Engineer: A threonine in one of the target's loops is hydrogen-bonded from several directions by this nanobody. The target is a haloacid dehalogenase-like hydrolase from Mycosphaerellales.

Target sequence: MATSEKNVVFDVVGTLVGYEVLNEAIDKRMGDRLRAQGIEPSFMGYTWIEVAEREYTYLSMSGKYVTFAGCFEQLFWRILFKAGIVNARDFASTDDLTYIMEEGYMKLQLRPGAS

Starting nanobody: EVQLLESGGGLVQAGDSLRLSCAASGRTDSIYGIGWFRQAPGKEREFVAAIFWLEPDNYYADSVKGRFTISRDNAKNTVYLQMNSLKPEDTAIYYCAADTKKFAYTVDPAEDYDYWGQGTQVTVSS

A model of the two together, with the target as the first chain:
């Protein structure tokens, strides 16, 4: 089954295909800090998406107006905690989150070759 | 800036269908989502439906779910609201609204939309 190879195409439930832009943003902003804790940025990105998809599915069955983007953004701190970073608010900041949302998440839709 | 123009409203009978259009012009590359709202006489404006470019799903108020369908024609910079099985309680002025602020957490607060059309009247007689 062929999937989009160069052009990242969001399917119905999200961004499972071609999320390297997100992983690159995490790496660029937080990669050294994450690796110092034994955490690969790509695993954080994968885990973050997987948890967001599950949480969003649950919320859309019970609360109809919450966006996937909002759900994804809210989970940042819990993902850090689940990765083993006990004091996530000492480790990262809202500026880190803002960078990743703008340079990673938002750019999943804007990948080249989508014209 | 962004300009929005609704069309397709009119007078119909209960059970009929109408298709509303929201044509966008100007800085349309700044639009991340379009919502439809409606306001009946003497009532507050209420959310009807929304479509967002970065979201996997479209969103509908419970009162219209299953009857209304929101869709997008990117080539024409136009969003449509297909309204089937219309009821007298659907009578209202329908407005389309654009979100240009990127990160919508929820889709139903009218204050999160920064550009608005003039509205189109839909009247459903019994």
């Amino acid at each position: 089954m062929a999937t989009s190879e160069k052009n990242v195409v969001f399917d119905v439930v999200g961004t499972l295909v071609g999320y390297e832009v997100l992983n690159e943003a995490i790496d660029k902003r937080m990669g050294d800090r994450l690796r110092a804790q034994g955490i690969e940025p790509s695993f954080m990105g994968y885990t973050w998406i997987e948890v967001a998809e599950r949480e969003y599915t649950y919320l859309s069955m019970s609360g109809k107006y919450v966006t996937f983007a909002g759900c994804f953004e809210q989970l940042f701190w819990r993902i850090l905690f689940k990765a083993g970073i006990v004091n996530a608010r000492d480790f990262a900041s809202t500026d880190d989150l803002t960078y990743i949302m703008e340079e990673g998440y938002m750019k999943l839709q804007l990948r080249p070759g989508a014209s | 800036e962004v300009q929005l123009l609704e069309s397709g409203g009119g007078l119909v009978q209960a059970g009929d269908s109408l298709r509303l259009s929201c044509a966008a012009s100007g800085r349309t590359d700044s639009i991340y989502g379009i919502g439809w709202f409606r306001q009946a006489p003497g009532k507050e404006r209420e959310f009807v439906a929304a479509i967002f470019w970065l979201e996997p799903d479209n969103y509908y108020a419970d009162s219209v779910k299953g009857r209304f369908t929101i869709s997008r024609d990117n080539a024409k910079n136009t969003v449509y609201l297909q309204m089937n099985s219309l009821k007298p309680e659907d009578t209202a002025i329908y407005y389309c609204a654009a979100d240009t602020k990127k990160f919508a957490y929820t889709v139903d607060p009218a204050e999160d939309y920064d550009y608005w059309g003039q509205g189109t009247q839909v009247t459903v007689s019994s």

Analyst: That is Thr67, numbering sequentially along each chain. The binder's CDR3 runs along target Tyr65 to Thr67 and reaches helical Met101 and Met106, while CDR2 meets target Tyr56, Phe68 and Ala69. All structures and binding outcomes here are predictions, with no measurements behind them. Each variant is compared with the parent sequence, the best design so far, which only an improvement replaces.

Engineer: Does the L54Y/Y59K variant lose or gain affinity?

Analyst: It gains predicted affinity and becomes the parent sequence. In CDR2, Leu54 touched only target Met106; Tyr54 also reaches Ala69 and makes a backbone hydrogen bond to target Tyr105. Lys59 keeps the old tyrosine's hydrogen bond to target Tyr56 and packs against that ring instead of Thr67. The larger side chain at 54 may fill the site better, but either mutation could be responsible.

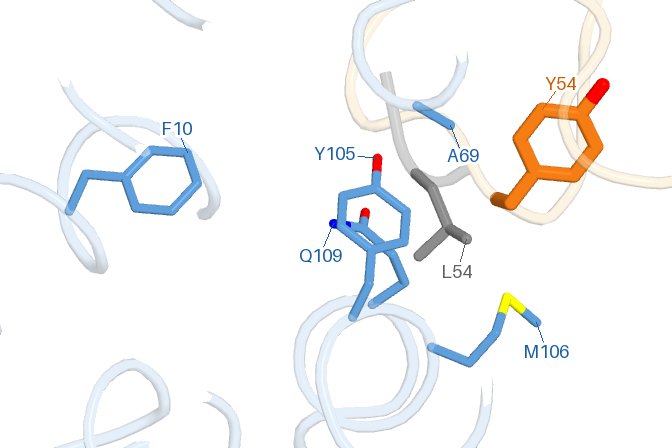
L54Y near target Ala69, Tyr105 and Met106, with the old side chain gray, the new one orange and target residues blue. Dashes in these pictures mark polar contacts in a single prediction; some don't hold up in repeat predictions, and the text doesn't count them.

Engineer: Does binding survive D57F/K102I intact?

Analyst: No, it is predicted to weaken greatly, with no reliable bound structure. In the parent sequence, Asp57 in CDR2 hydrogen-bonds to target Tyr56, and Lys102 in CDR3 forms a salt bridge with target Glu102. Neither hydrophobic replacement can make those bonds, so either could be costly.

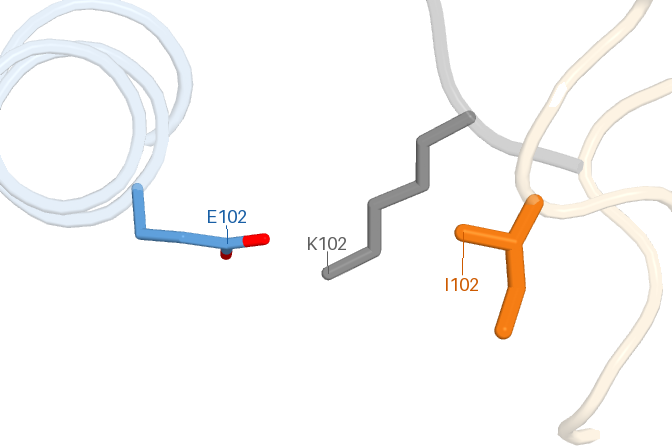
K102I beside target Glu102, overlaid on the parent's pose.

Engineer: Is F103I a gain or a loss for binding?

Analyst: A large predicted loss, and the binder cannot be placed with confidence. Phe103 in CDR3 lies against target Ala69, Met101, Tyr105 and Met106. Isoleucine is hydrophobic too, but probably too short and branched to cover that patch.

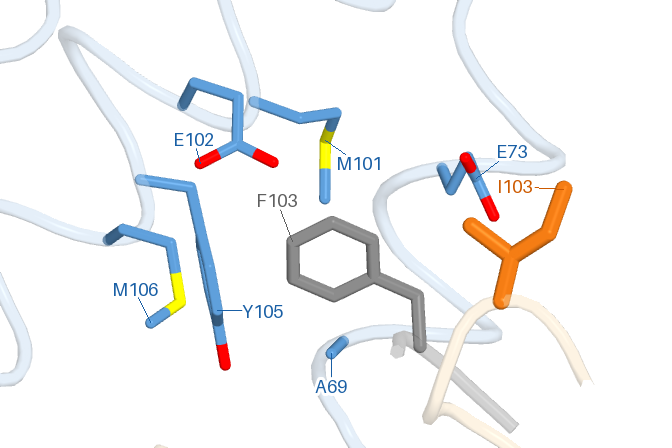
F103I overlaid on the parent's pose, among target Ala69, Met101, Tyr105 and Met106.

Engineer: Does A104G weaken or strengthen the association?

Analyst: It weakens it sharply in the prediction, leaving the binding mode uncertain. Ala104 in CDR3 bonds to target Thr67 through its backbone. Glycine could do that too, so contacts alone don't explain this; added flexibility may unsettle the loop.

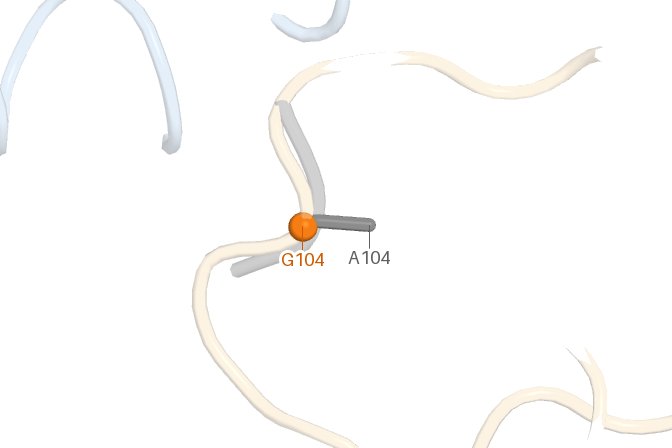
A104G, with no target residue close enough to be drawn.

Engineer: D57F/Y105S would impair recognition of the target. True?

Analyst: True, predicted recognition is severely impaired, and no dependable pose emerges. The binder's Tyr105 in CDR3 covers target Val66, Gly70, Cys71 and Gln74, and pairs its backbone with that of Thr67. Serine offers little bulk for that surface, but Asp57's hydrogen bond is also removed, so the blame can't be assigned.

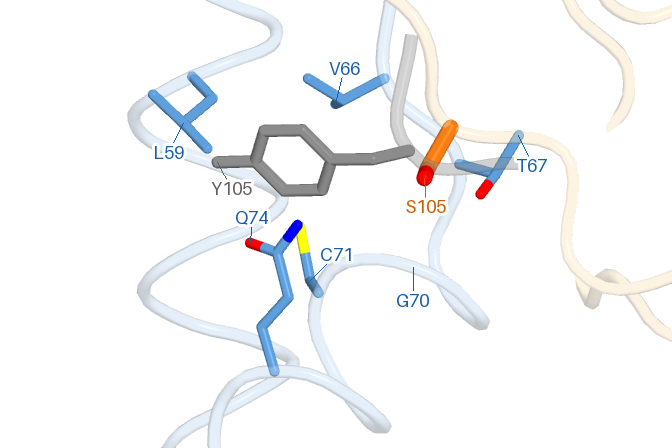
Y105S near target Val66, Thr67, Gly70, Cys71 and Gln74.

Engineer: Does T106L/D108G strengthen the binder's hold?

Analyst: No, predicted binding gets much weaker. In CDR3, Leu106 only grazes target Tyr65 and Val66, as Thr106 did, while Gly108 gives up most of Asp108's packing on Tyr65. Elsewhere, binder Tyr54 loses its backbone bond and binder Tyr105 moves from target Val66 toward Leu59. The loop may sit less well, through either mutation.

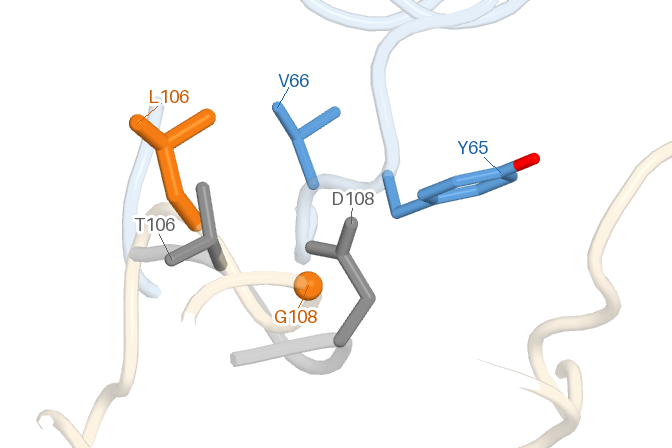
T106L/D108G beside target Tyr65 and Val66.

Engineer: Does K102F/Y105M lose or gain affinity?

Analyst: It loses a great deal of predicted affinity, with no trustworthy complex. Phenylalanine cannot keep Lys102's salt bridge to target Glu102, and methionine replaces the ring lying over target Gly70 and Cys71. This variant doesn't separate the two effects.

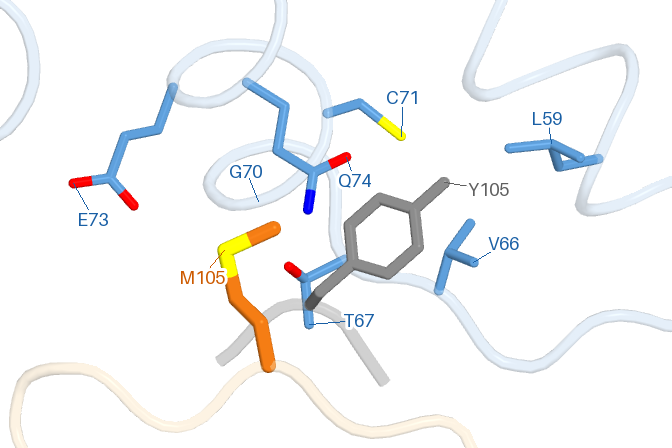
Y105M overlaid on the parent's pose, near target Val66, Gly70, Cys71 and Gln74.

Engineer: Does binding survive Y54N/P56I intact?

Analyst: No, modelled binding falls steeply and the pose is unresolved. Asparagine is small and polar for Tyr54's place against target Ala69 and Met106. The binder's Pro56 hardly meets the target in this parent, though it may help shape CDR2.

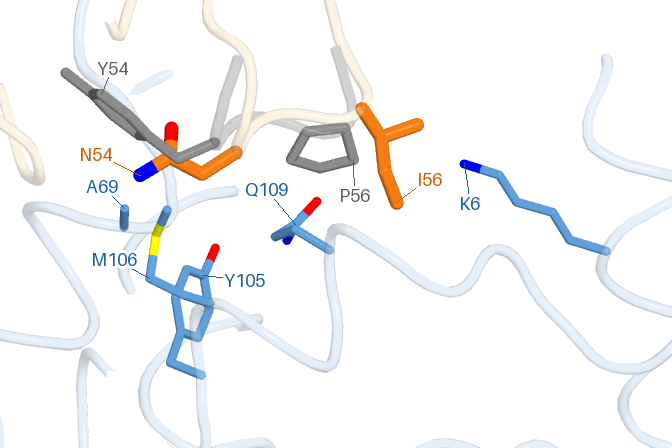
Y54N/P56I near target Lys6, Ala69, Tyr105, Met106 and Gln109.

Engineer: Is F103S a gain or a loss?

Analyst: A heavy predicted loss, again without a credible pose. Serine has neither the size nor the nonpolar surface of Phe103, so it would presumably leave target Met101, Tyr105 and Met106 poorly covered.

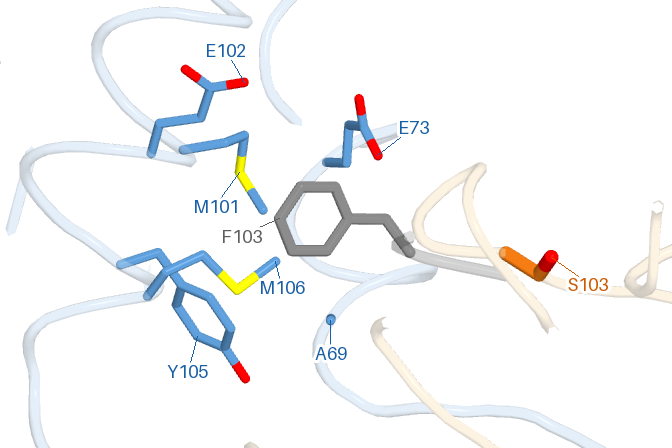
F103S among target Ala69, Met101, Tyr105 and Met106.

Engineer: Does Y54S/P56D weaken or strengthen the association?

Analyst: It is expected to weaken it greatly, and no firm placement results. Serine removes the ring that rests on target Ala69 and Met106, while aspartate swaps a rigid proline for a negative charge between binder Glu55 and Asp57. Both could contribute.

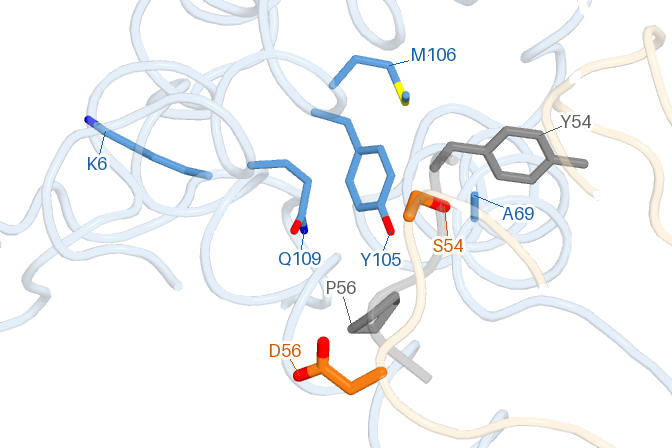
Y54S/P56D near target Lys6, Ala69, Tyr105, Met106 and Gln109.

Engineer: P56D/K59Y would impair recognition. True?

Analyst: True, and severely by prediction, with the docking left in doubt. Lys59 both bonds to and packs against target Tyr56. Tyrosine at 59 also made that hydrogen bond in the starting design, which casts some suspicion on losing Pro56, without isolating it.

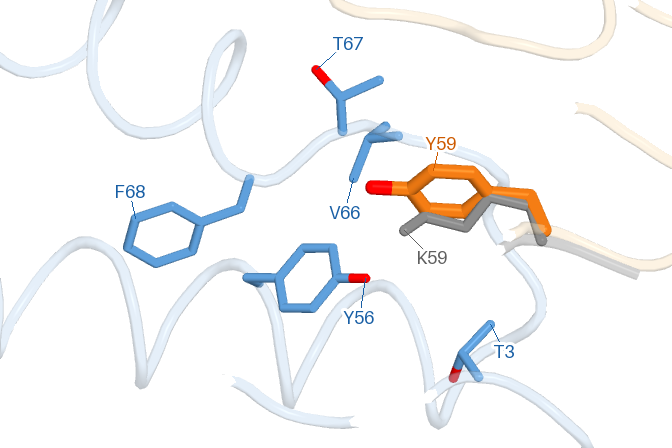
K59Y near target Tyr56, Val66, Thr67 and Phe68.

Engineer: Does Y54F/D57Q strengthen the hold?

Analyst: No, predicted binding gets weaker, and the binder shifts. Phe54 retains the Met106 contact and the backbone bond to target Tyr105, but leaves Ala69. Gln57 merely brushes target Tyr56, where aspartate made a hydrogen bond. That lost bond is a plausible cause, though the missing hydroxyl at 54 may matter too.

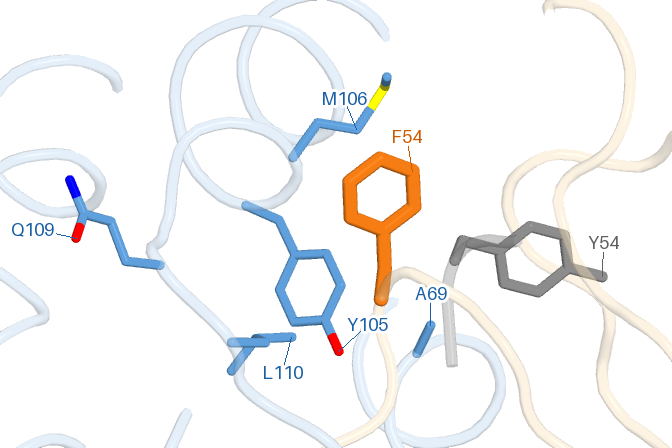
Y54F near target Ala69, Tyr105 and Met106.

Engineer: Does Y54S alone lose or gain affinity?

Analyst: It loses substantially in computed affinity. Ser54 still touches target Met106, but the Ala69 contact and the backbone bond to target Tyr105 disappear. Binder Phe103 also comes off that tyrosine. This single mutation suggests that bulk at 54 supports the neighbouring packing as well as its own.

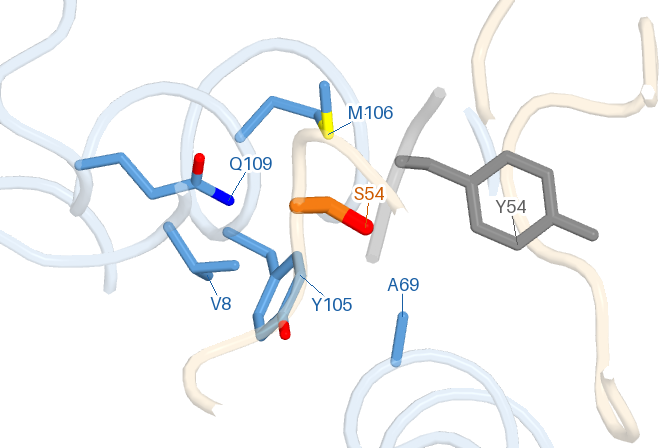
Y54S near target Ala69, Tyr105 and Met106.

Engineer: Does binding survive F103L intact?

Analyst: No, it is predicted to deteriorate badly, with no convincing pose. Leucine keeps hydrophobic character, yet fares poorly like isoleucine and serine. The patch around target Met101, Tyr105 and Met106 seems to need the broad, flat ring.

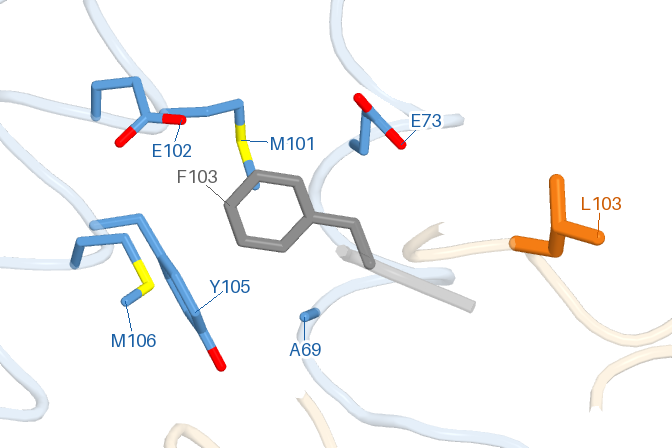
F103L overlaid on the parent's pose, among target Ala69, Met101, Tyr105 and Met106.

Engineer: Is A104P a gain or a loss?

Analyst: A predicted gain, so it joins the parent sequence. Pro104 keeps alanine's backbone hydrogen bond to target Thr67. No contact is added, and a few go, including binder Tyr54's with target Ala69, so contacts don't account for it. Given the glycine result, I infer that a stiffer backbone holds CDR3 in a suitable shape.

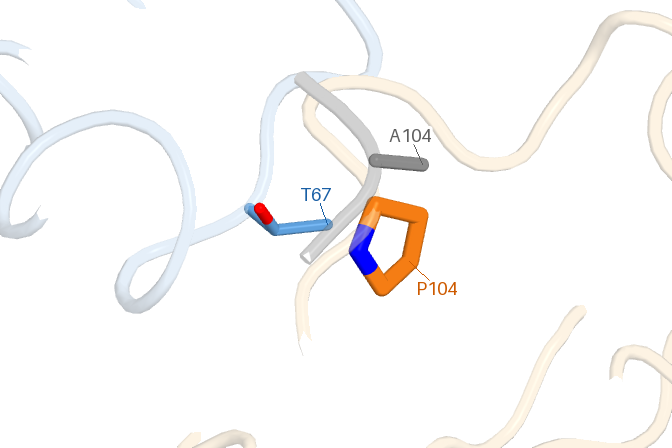
A104P beside target Thr67.

Engineer: Does Y105M/T106H weaken or strengthen the association?

Analyst: It strengthens it in the prediction, and both mutations carry forward. Met105 covers target Val66, Gly70, Cys71 and Gln74 as tyrosine did and keeps the backbone pairing with Thr67, though another bond to Thr67 goes. His106 touches Val66 but lacks threonine's contact with Tyr65. Flexible methionine may fit this surface well, but the contacts show no clear cause and neither mutation is isolated. Its acceptability here points toward K102F in the earlier loss, although the parent differed.

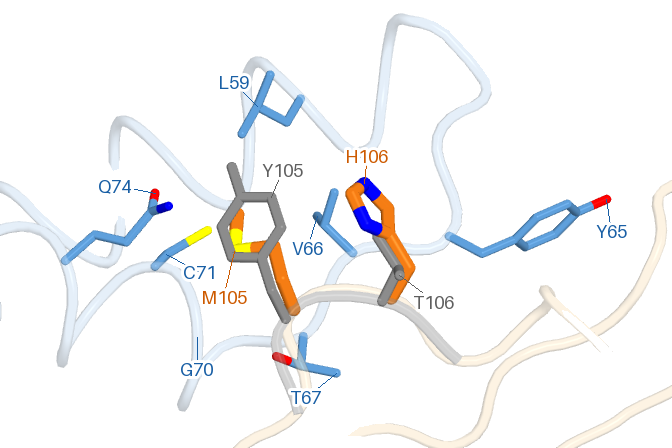
Y105M/T106H near target Tyr65, Val66, Thr67, Gly70, Cys71 and Gln74.

Engineer: E55W/F103M would impair recognition. True?

Analyst: True, predicted recognition suffers greatly, and no pose is well supported. Glu55 in CDR2 accepts hydrogen bonds from the backbone of target Phe68 and Ala69 at the start of a helix, a favorable place for a carboxylate. Tryptophan cannot do likewise, and methionine removes the ring at 103. Either might suffice.

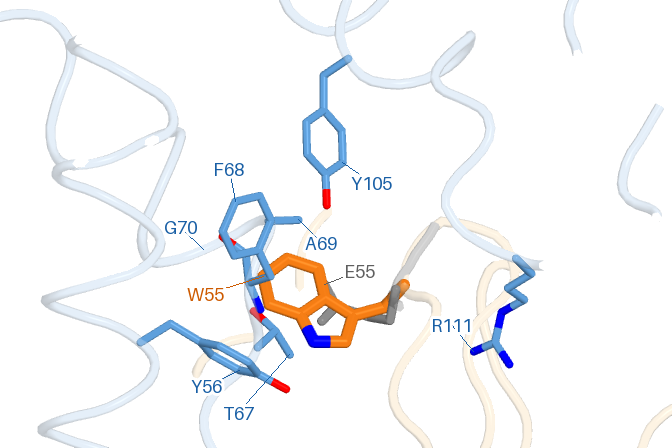
E55W overlaid on the parent's pose, near target Thr67, Phe68, Ala69 and Arg111.

Engineer: Which design comes out best?

Analyst: The one carrying L54Y/Y59K/A104P/Y105M/T106H. Its predicted binding is far better than the starting design's, and its interface is modelled with confidence.

Final sequence: EVQLLESGGGLVQAGDSLRLSCAASGRTDSIYGIGWFRQAPGKEREFVAAIFWYEPDNKYADSVKGRFTISRDNAKNTVYLQMNSLKPEDTAIYYCAADTKKFPMHVDPAEDYDYWGQGTQVTVSS

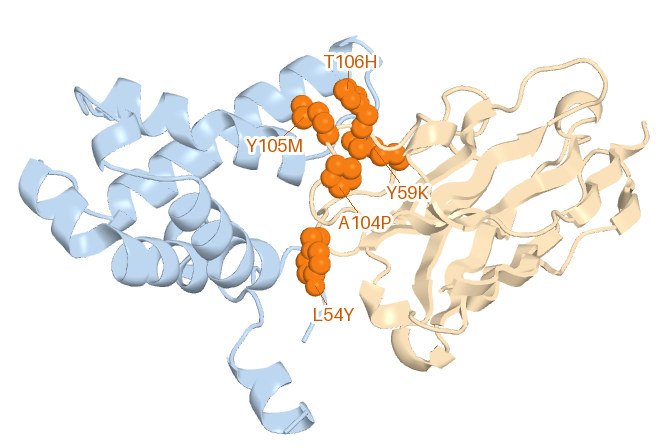
The final complex, with the target pale blue, the binder pale orange and side chains that differ from the start as orange spheres.

Engineer: What does this target want from a binder?

Analyst: The predictions favor a CDR3 whose backbone, at 104, 105 and 107, bonds to the target's Tyr65 to Thr67 loop, with rigid proline at 104. They favor large side chains on the hydrophobic helical surface: Phe103 against target Met101, Tyr105 and Met106, and Tyr54 against Met106. Methionine at binder position 105, paired with His106, suits the area around target Val66 and Gly70.

The favored polar contacts are binder Glu55 at the start of the target helix, Asp57 and Lys59 on target Tyr56, and Lys102 opposite target Glu102, though no single mutation isolates them. The clearest things to avoid are smaller, nonaromatic residues at 103, serine at 54 and glycine at 104. On the weaker evidence of paired mutations, the predictions also disfavor replacing binder Pro56 or Asp108, or trading the charged residues at 55, 57 and 102 for hydrophobic ones.